# Mutating a nanobody against an NTP pyrophosphatase

The target is an NTP pyrophosphatase (non-canonical NTP hydrolase) from Actinomycetes.

Target sequence: MDIEELSERLEKISVRYGELLDFERDADWFLLKLQEELGELTQAYLQHTGRARTKGQTAEQIRDTLHQEFADVFCQLLLLARQHNVDLPGEIERKWLVREV

Starting nanobody, numbered sequentially along the chain: EVQLVESGGGVVQPGGSLRLSCAASGFLFRNALMYWYRQAAGIERELIAAISSKGKSIYVDSVKGRFTISRDNSENTMYLQMNSLRAEDTGLYYCARDNKESLLGGFSLGYLSWGQGTLVTVSS

Modelled complex:
């Protein structure tokens, strides 16, 4: 599954949930929601590295939460980029992949 | 411990009706976003309807106008009224709930908690 296909599928899900919850995704919401998800990832990271309280979770539960938060951050980043018409594969090619040896 | 128990499945003729129930416990049901999914043989589970904590509902196109999702917060129970049943509605019906809350308002997605399913068979 490529990033463009994933981005389109995520958008359809996000729109459906906005309708279900009578919630308007205004322009600022995308950035703020990304920040919220990054905060959740940060919390999971601190638990994983022993820098935060585990709150009774097992090591496996902490790892699963960390993995989930990576997915949440990535999905929300794709939605924000979509709102700004960012061609992520093209930008990655121009900036990063051009440096491959 | 979150528990979701579906009931009300059975065998009906095409055009018939069934009412499914999902009894919930182990979480604050009145605040939960709840779902019905179904699974036909050899196919992945598919969402068919969702209901918000405030009672707003959505449906996939294949069931719109035939199915009605509802909830009774005093009984911690969600329902699916299925009318005008067709052979393609045959499958295992699951209730599900989302296990994540949003701090910023709007929505956050978590892993779904699932019931065991109740079988609906539509046959002539």

All structures and binding outcomes here are computed predictions, not measurements.

## Candidate 1: G105R

The starting binder is the first reference, the design to beat. Its G105, in CDR3, only grazes target F23 and W29. Say we engineer in G105R: is the prediction a gain, a loss, or no real change in binding?

Result: A predicted gain, and this candidate becomes the reference. R105 makes a backbone hydrogen bond with target W29. Replacing flexible glycine may steady the loop against the target.

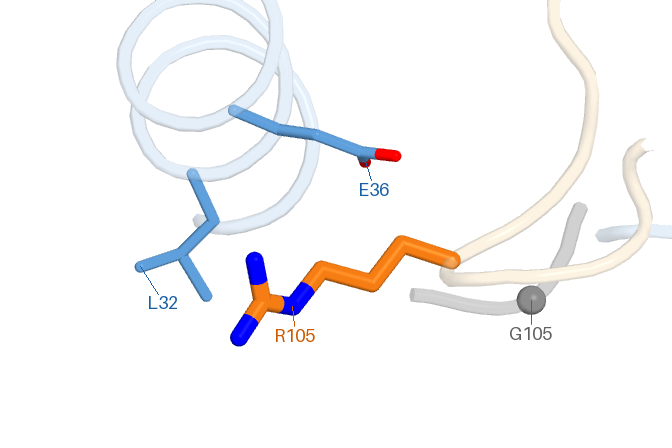
G105R near target L32 and E36, with the old side chain gray, the new one orange and target residues blue. The close-ups each come from a single predicted structure, whose polar contacts are dashed; the description keeps to bonds found in a majority of the models.

## Candidate 2: Y111R

Binder Y111, in CDR3, brushes target Q68. Does Y111R leave the target bound more firmly in the model than the reference does?

Result: No, about as firmly by prediction, so the reference stands. R111 rests against target Q68, and binder F107 gains contact with target F23 and W29, but these additions bring no clear benefit.

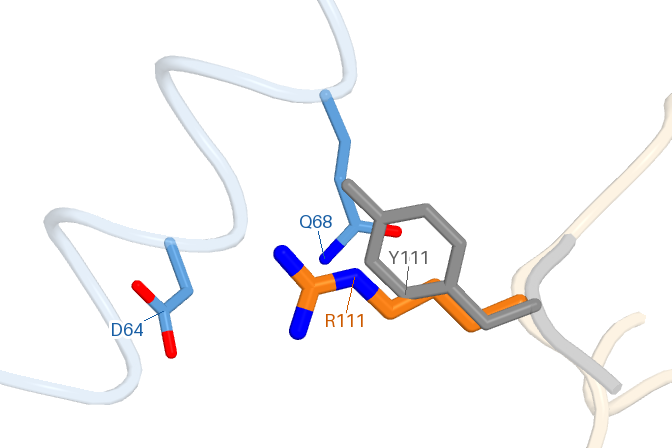
Y111R beside target D64 and Q68.

## Candidate 3: I58K + L104R

Binder I58, in CDR2, lies against target R16 and L20, while L104, in CDR3, skims target K33 and E36. How does predicted binding shift, if at all, with I58K + L104R?

Result: It shifts downward in the model, and the pair is dropped. K58 forms a salt bridge with target E19 and still meets L20, but leaves R16. Binder A50 loses target L20, and R104 hardly reaches target E36. A salt bridge may be poor compensation for hydrophobic packing, though either mutation could be responsible.

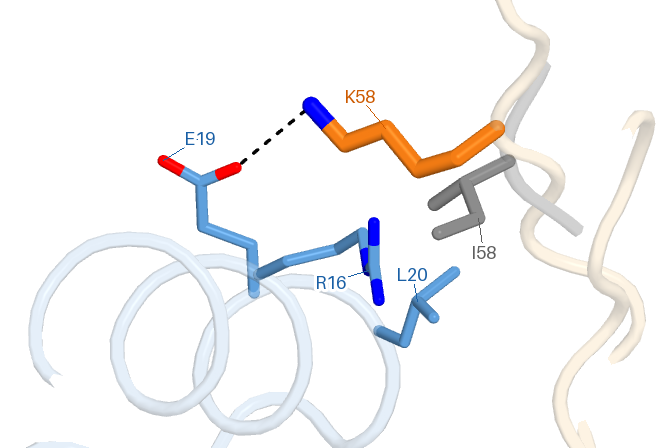
I58K with target R16, E19 and L20.

## Candidate 4: L103F

Binder L103, in CDR3, has no lasting contact with the target. Is L103F expected to raise, lower, or preserve binding?

Result: It preserves predicted binding, and the reference stays. F103 only brushes target K33 and E36, while binder F107 gains target W29. A larger hydrophobic group probably has little to offer these two charged neighbors.

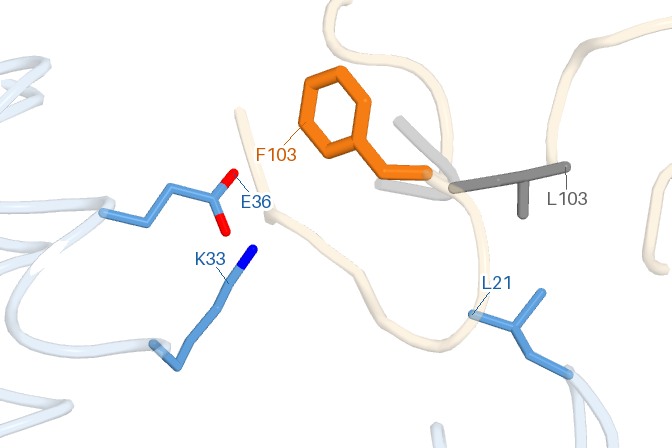
L103F with target L21, K33 and E36.

## Candidate 5: R105F

Binder R105 has a backbone hydrogen bond with target W29. Would R105F disrupt modelled binding?

Result: No, predicted binding looks undisturbed, and the reference keeps arginine. F105 makes backbone hydrogen bonds with target W29 and E36 and leans on L32 and E36. Binder F107 gains target F23 and W29. Since an uncharged ring does as well, arginine's advantage over glycine seems not to require its charge.

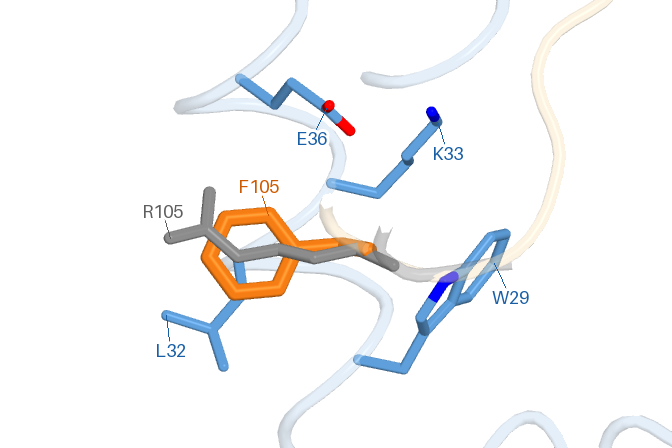
R105F among target W29, L32, K33 and E36.

## Candidate 6: S57I + S108W

Binder S57, in CDR2, grazes target L20, and S108, in CDR3, hydrogen-bonds to target K33 and E37. Say we introduce S57I + S108W: gain, loss, or no real change?

Result: A predicted loss, and neither is kept. The model cannot place this binder reliably, so its contacts are unknown. Tryptophan may be too bulky for serine's polar site, but its effect cannot be separated from that of S57I.

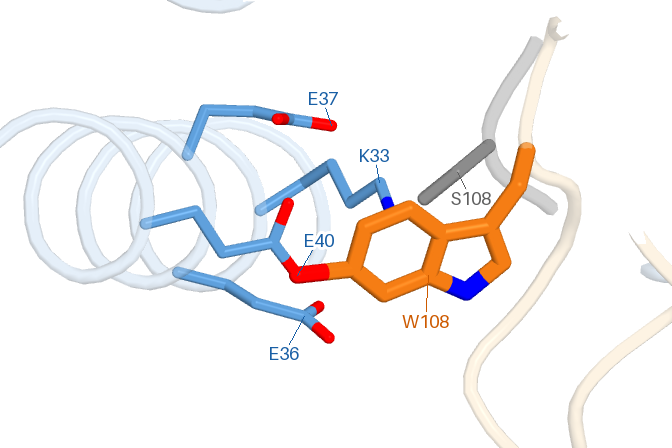
S108W with target K33, E36, E37 and E40.

## Candidate 7: G106V

Binder G106, in CDR3, makes only faint contact with target F23 and W29. Is the target expected to be held more firmly with G106V?

Result: No, less firmly by prediction, so glycine stays. No dependable bound arrangement emerges. The loop may need a backbone shape that glycine allows, or may lack room for a branched side chain.

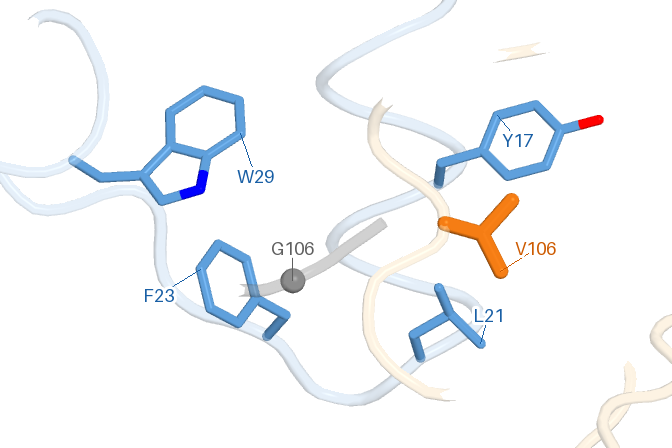
G106V laid onto the earlier design's pose, with target Y17, L21, F23 and W29.

## Candidate 8: L104V

Binder L104 lies just within reach of target K33 and E36. Can you tell how computed binding shifts with L104V?

Result: The prediction doesn't appreciably shift, and the reference stands. V104 has no persistent target contact, and binder S108 loses its hydrogen bond to target E37. The leucine side chain apparently contributes little.

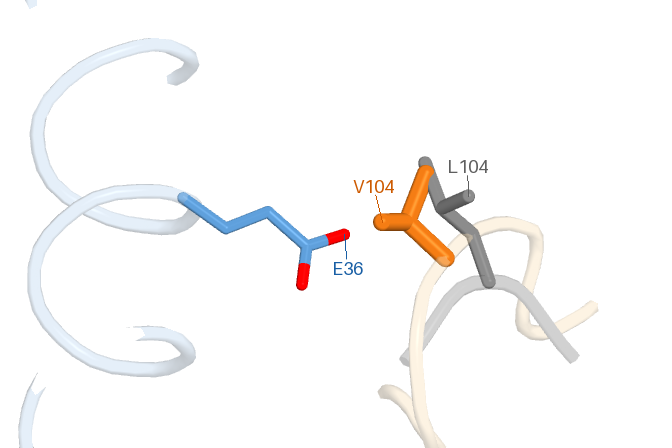
L104V near target E36.

## Candidate 9: S57R + Y111H

Binder S57 lightly touches target L20, as binder Y111 does target Q68. Does S57R + Y111H raise, lower, or preserve modelled binding?

Result: It lowers predicted binding and is discarded. R57 still only grazes target L20, while H111 sits against target Q68 and hydrogen-bonds to it. Binder K56 and F107 gain packing, but binder K100 loses its salt bridge to target D72. That loss may outweigh the gains, though neither mutation can be singled out.

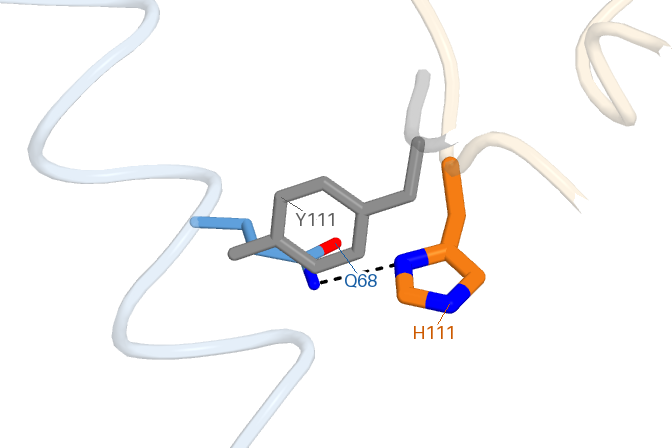
Y111H beside target Q68.

## Candidate 10: L109F

Binder L109, in CDR3, rests on target Y17. Would L109F disrupt binding in the model?

Result: No, it enhances predicted binding, and the reference now carries G105R + L109F. F109 reaches target I13 as well as Y17, binder K56 gains target L20, and binder F107 gains target G18. Binder Y35 loses its hydrogen bond to target Y17, and binder A50 leaves target L20. The broader ring probably covers this hydrophobic helix face well enough to offset those losses.

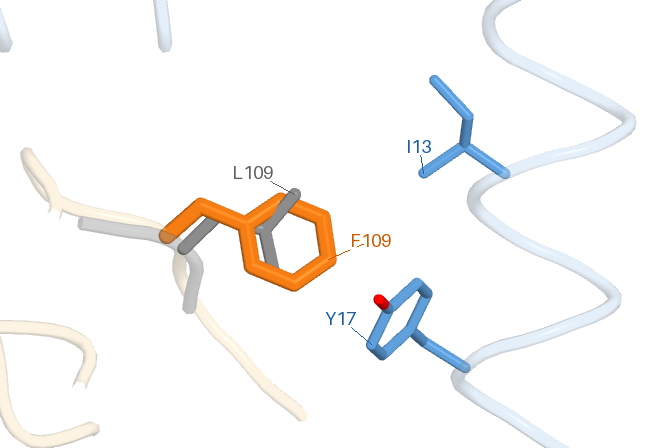
L109F with target I13 and Y17.

## Candidate 11: S57A

Binder S57 still skims target L20. Suppose we make S57A: gain, loss, or no real change?

Result: No real change in predicted binding, so serine stays. A57 touches target L20 just as lightly, suggesting that the serine hydroxyl does little at the interface.

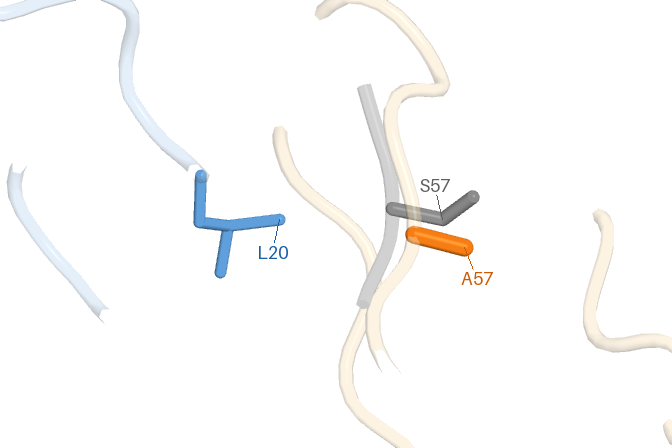
S57A near target L20.

## Candidate 12: Y35R

Binder Y35, in CDR1, lies against target Y17. Does Y35R give a firmer predicted hold than the reference has?

Result: No, the predicted hold is far weaker, and tyrosine stays. R35 hydrogen-bonds to target Y17 but gives up the packing, while binder L33 gains target L21. A charged group is probably a costly substitute for an aromatic ring in this hydrophobic patch.

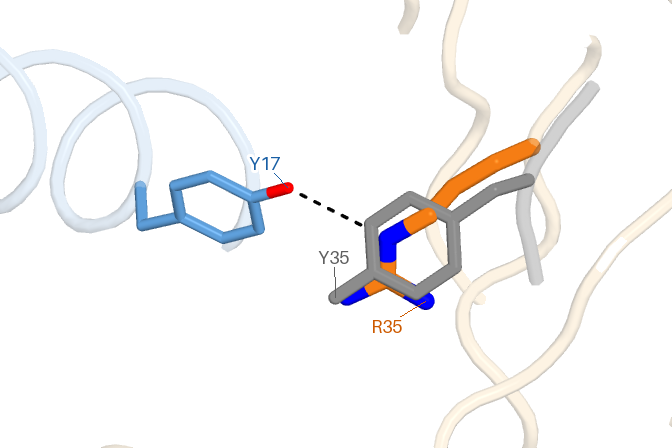
Y35R beside target Y17.

## Candidate 13: L104I

In the current reference, binder L104 leans on target E36. Which way, if any, does modelled binding move with L104I?

Result: The prediction stays about level, and the mutation is not kept. I104 makes a backbone hydrogen bond with target E36, which binder L103 now also contacts. As with valine, the exact aliphatic shape seems unimportant.

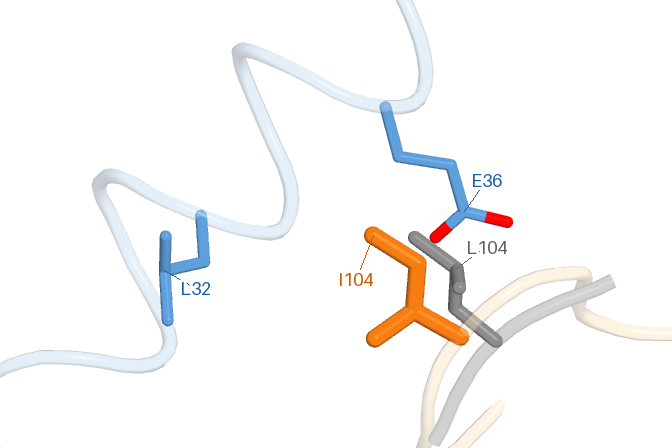
L104I with target L32 and E36.

## Candidate 14: L33Y

Binder L33, in CDR1, nestles against target Y17 and L20. Would you expect L33Y to raise, lower, or preserve binding?

Result: It lowers predicted binding sharply, and leucine stays. The model finds no trustworthy placement for the binder, so contacts cannot explain the drop. Tyrosine may be too large or too polar for this space.

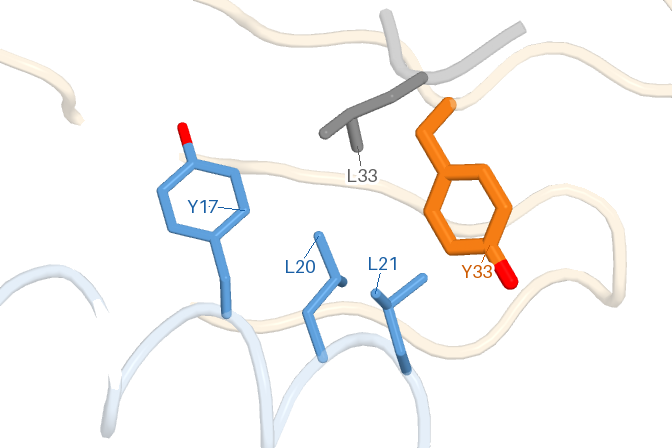
L33Y with target Y17, L20 and L21.

## Candidate 15: R105G + F109I

Binder R105 now lightly contacts target F23, W29, K33 and E36, and binder F109 covers target I13 and Y17. Would R105G + F109I disrupt computed binding?

Result: Yes, predicted binding is severely disrupted, and the reference stands. G105 only grazes target F23 and W29, and I109 keeps target Y17 but loses I13. Binder S108 loses its bond to target E37, and new contacts from binder Y35, L47 and K100 do not rescue the design. Both earlier improvements are removed, so both mutations probably contribute, in unknown shares.

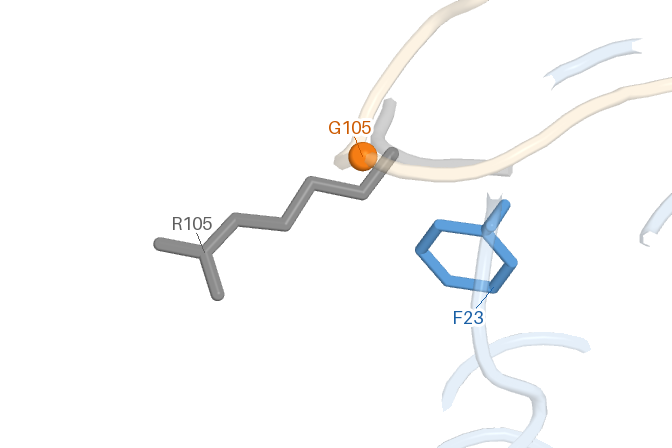
R105G near target F23.

## Candidate 16: R105D

Binder R105 sits loosely among target F23, W29, K33 and E36. Say we build in R105D: gain, loss, or no real change?

Result: A predicted loss, so arginine stays. D105 brings a negative charge close to target E36. Repulsion is the likely cause, even though binder K100 gains a salt bridge with target E40.

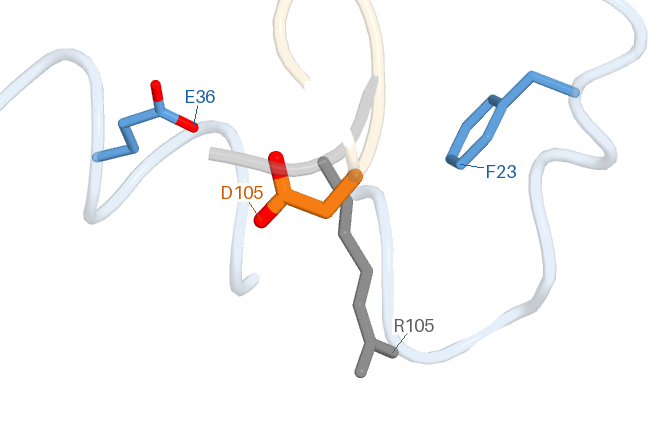
R105D with target F23 and E36.

## Candidate 17: L103T + Y111R

Binder L103 has no stable target contact, and binder Y111 rests on target Q68. Does L103T + Y111R leave the target bound more firmly in the model?

Result: Yes, more firmly by prediction, and both mutations join the reference. T103 hydrogen-bonds to target K33 and E36, while R111 keeps the contact with target Q68. Binder K100 gains a salt bridge to target E40, and binder L33 loses target L20. Y111R alone was neutral on an earlier reference, which hints that threonine's hydroxyl supplies the benefit, but L103T is untested alone.

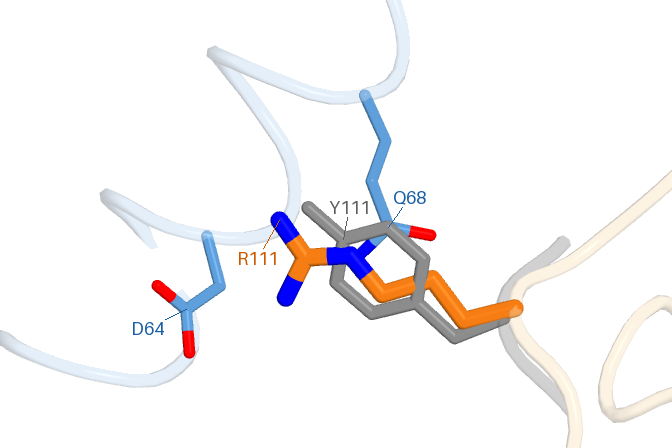
Y111R with target D64 and Q68.

## Candidate 18: R105W

Binder R105 now lies along target L32, K33 and E36, with backbone hydrogen bonds to target W29 and E36. How does predicted binding shift, if at all, with R105W?

Result: It doesn't noticeably shift in the model, and the reference is unchanged. W105 keeps those contacts and adds a backbone hydrogen bond with target K33. As with phenylalanine, another large side chain seems able to do arginine's job.

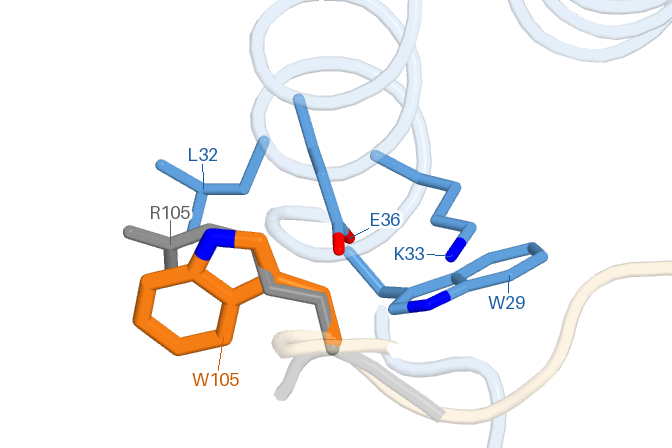
R105W among target W29, L32, K33 and E36.

## Candidate 19: L33I + F107Y

Binder L33 contacts target Y17. Binder F107, in CDR3, sits among target S14, Y17, G18, L21 and F23, with a backbone hydrogen bond to target K33. Does L33I + F107Y raise, lower, or preserve modelled binding?

Result: It lowers predicted binding, and neither mutation is kept. I33 trades target Y17 for L21. Y107 hydrogen-bonds to target S14 but loses packing with S14 and G18. Binder K56 also loses target L20, and binder I58 loses target Y17. The hydrophobic patch seems to fit less closely, through either mutation or both.

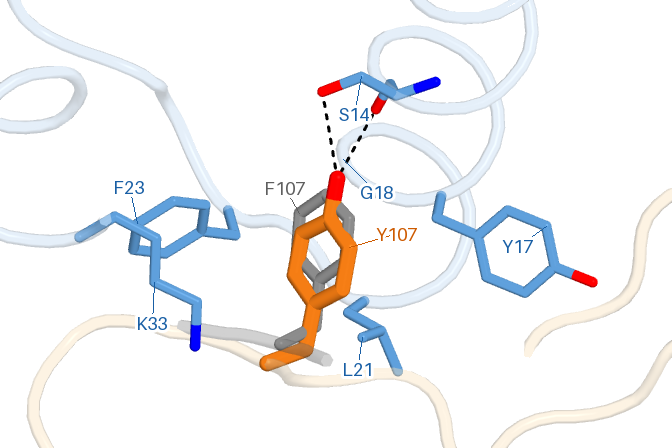
F107Y with target S14, Y17, G18, L21, F23 and K33.

## L103T + G105R + L109F + Y111R

Candidate 17 is the best design overall. It is predicted to bind far better than the starting nanobody, with moderate confidence in the modelled interface.

Final sequence: EVQLVESGGGVVQPGGSLRLSCAASGFLFRNALMYWYRQAAGIERELIAAISSKGKSIYVDSVKGRFTISRDNSENTMYLQMNSLRAEDTGLYYCARDNKESTLRGFSFGRLSWGQGTLVTVSS

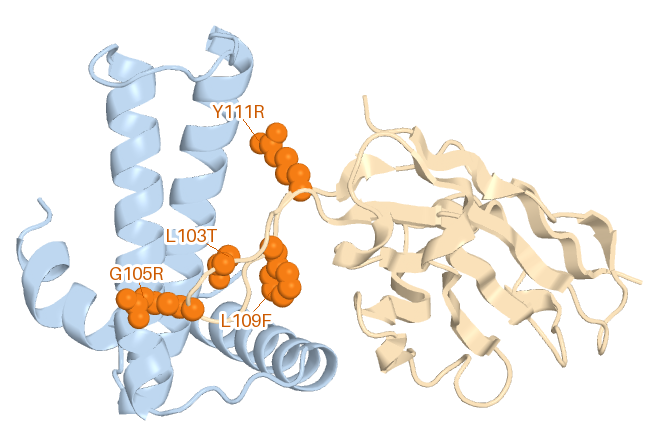
The whole final complex, with the target pale blue, the binder pale orange and the side chains that differ from the start as orange spheres.

## What this target wants from a binder

The predictions favor close hydrophobic cover of the target helix bearing I13, Y17, L20 and L21. Binder L33, Y35, I58, F107 and F109 all meet target Y17. Leucine is favored over tyrosine at binder position 33, tyrosine over arginine at 35, and phenylalanine over leucine at 109. The case for keeping I58 and F107 rests on their contacts and on paired mutations.

The target's charged residues take polar partners in the model. Binder K56 pairs with target D22, and binder K100 with target E40, E69 and D72, though neither lysine is tested by mutation. Small hydroxyl side chains at binder 103 and 108 bond to target K33 and its neighboring glutamates.

The predictions also favor glycine at binder 106 and a large residue at 105, whether arginine, phenylalanine or tryptophan. Binder positions 57 and 104 tolerate conservative changes, and 111 accepts tyrosine or arginine. They argue against glycine or aspartate at 105, new charge in the hydrophobic patch, and added bulk at 33, 106 and possibly 108. An extra hydrogen bond or salt bridge does not by itself promise better predicted binding, especially when packing is lost along the way.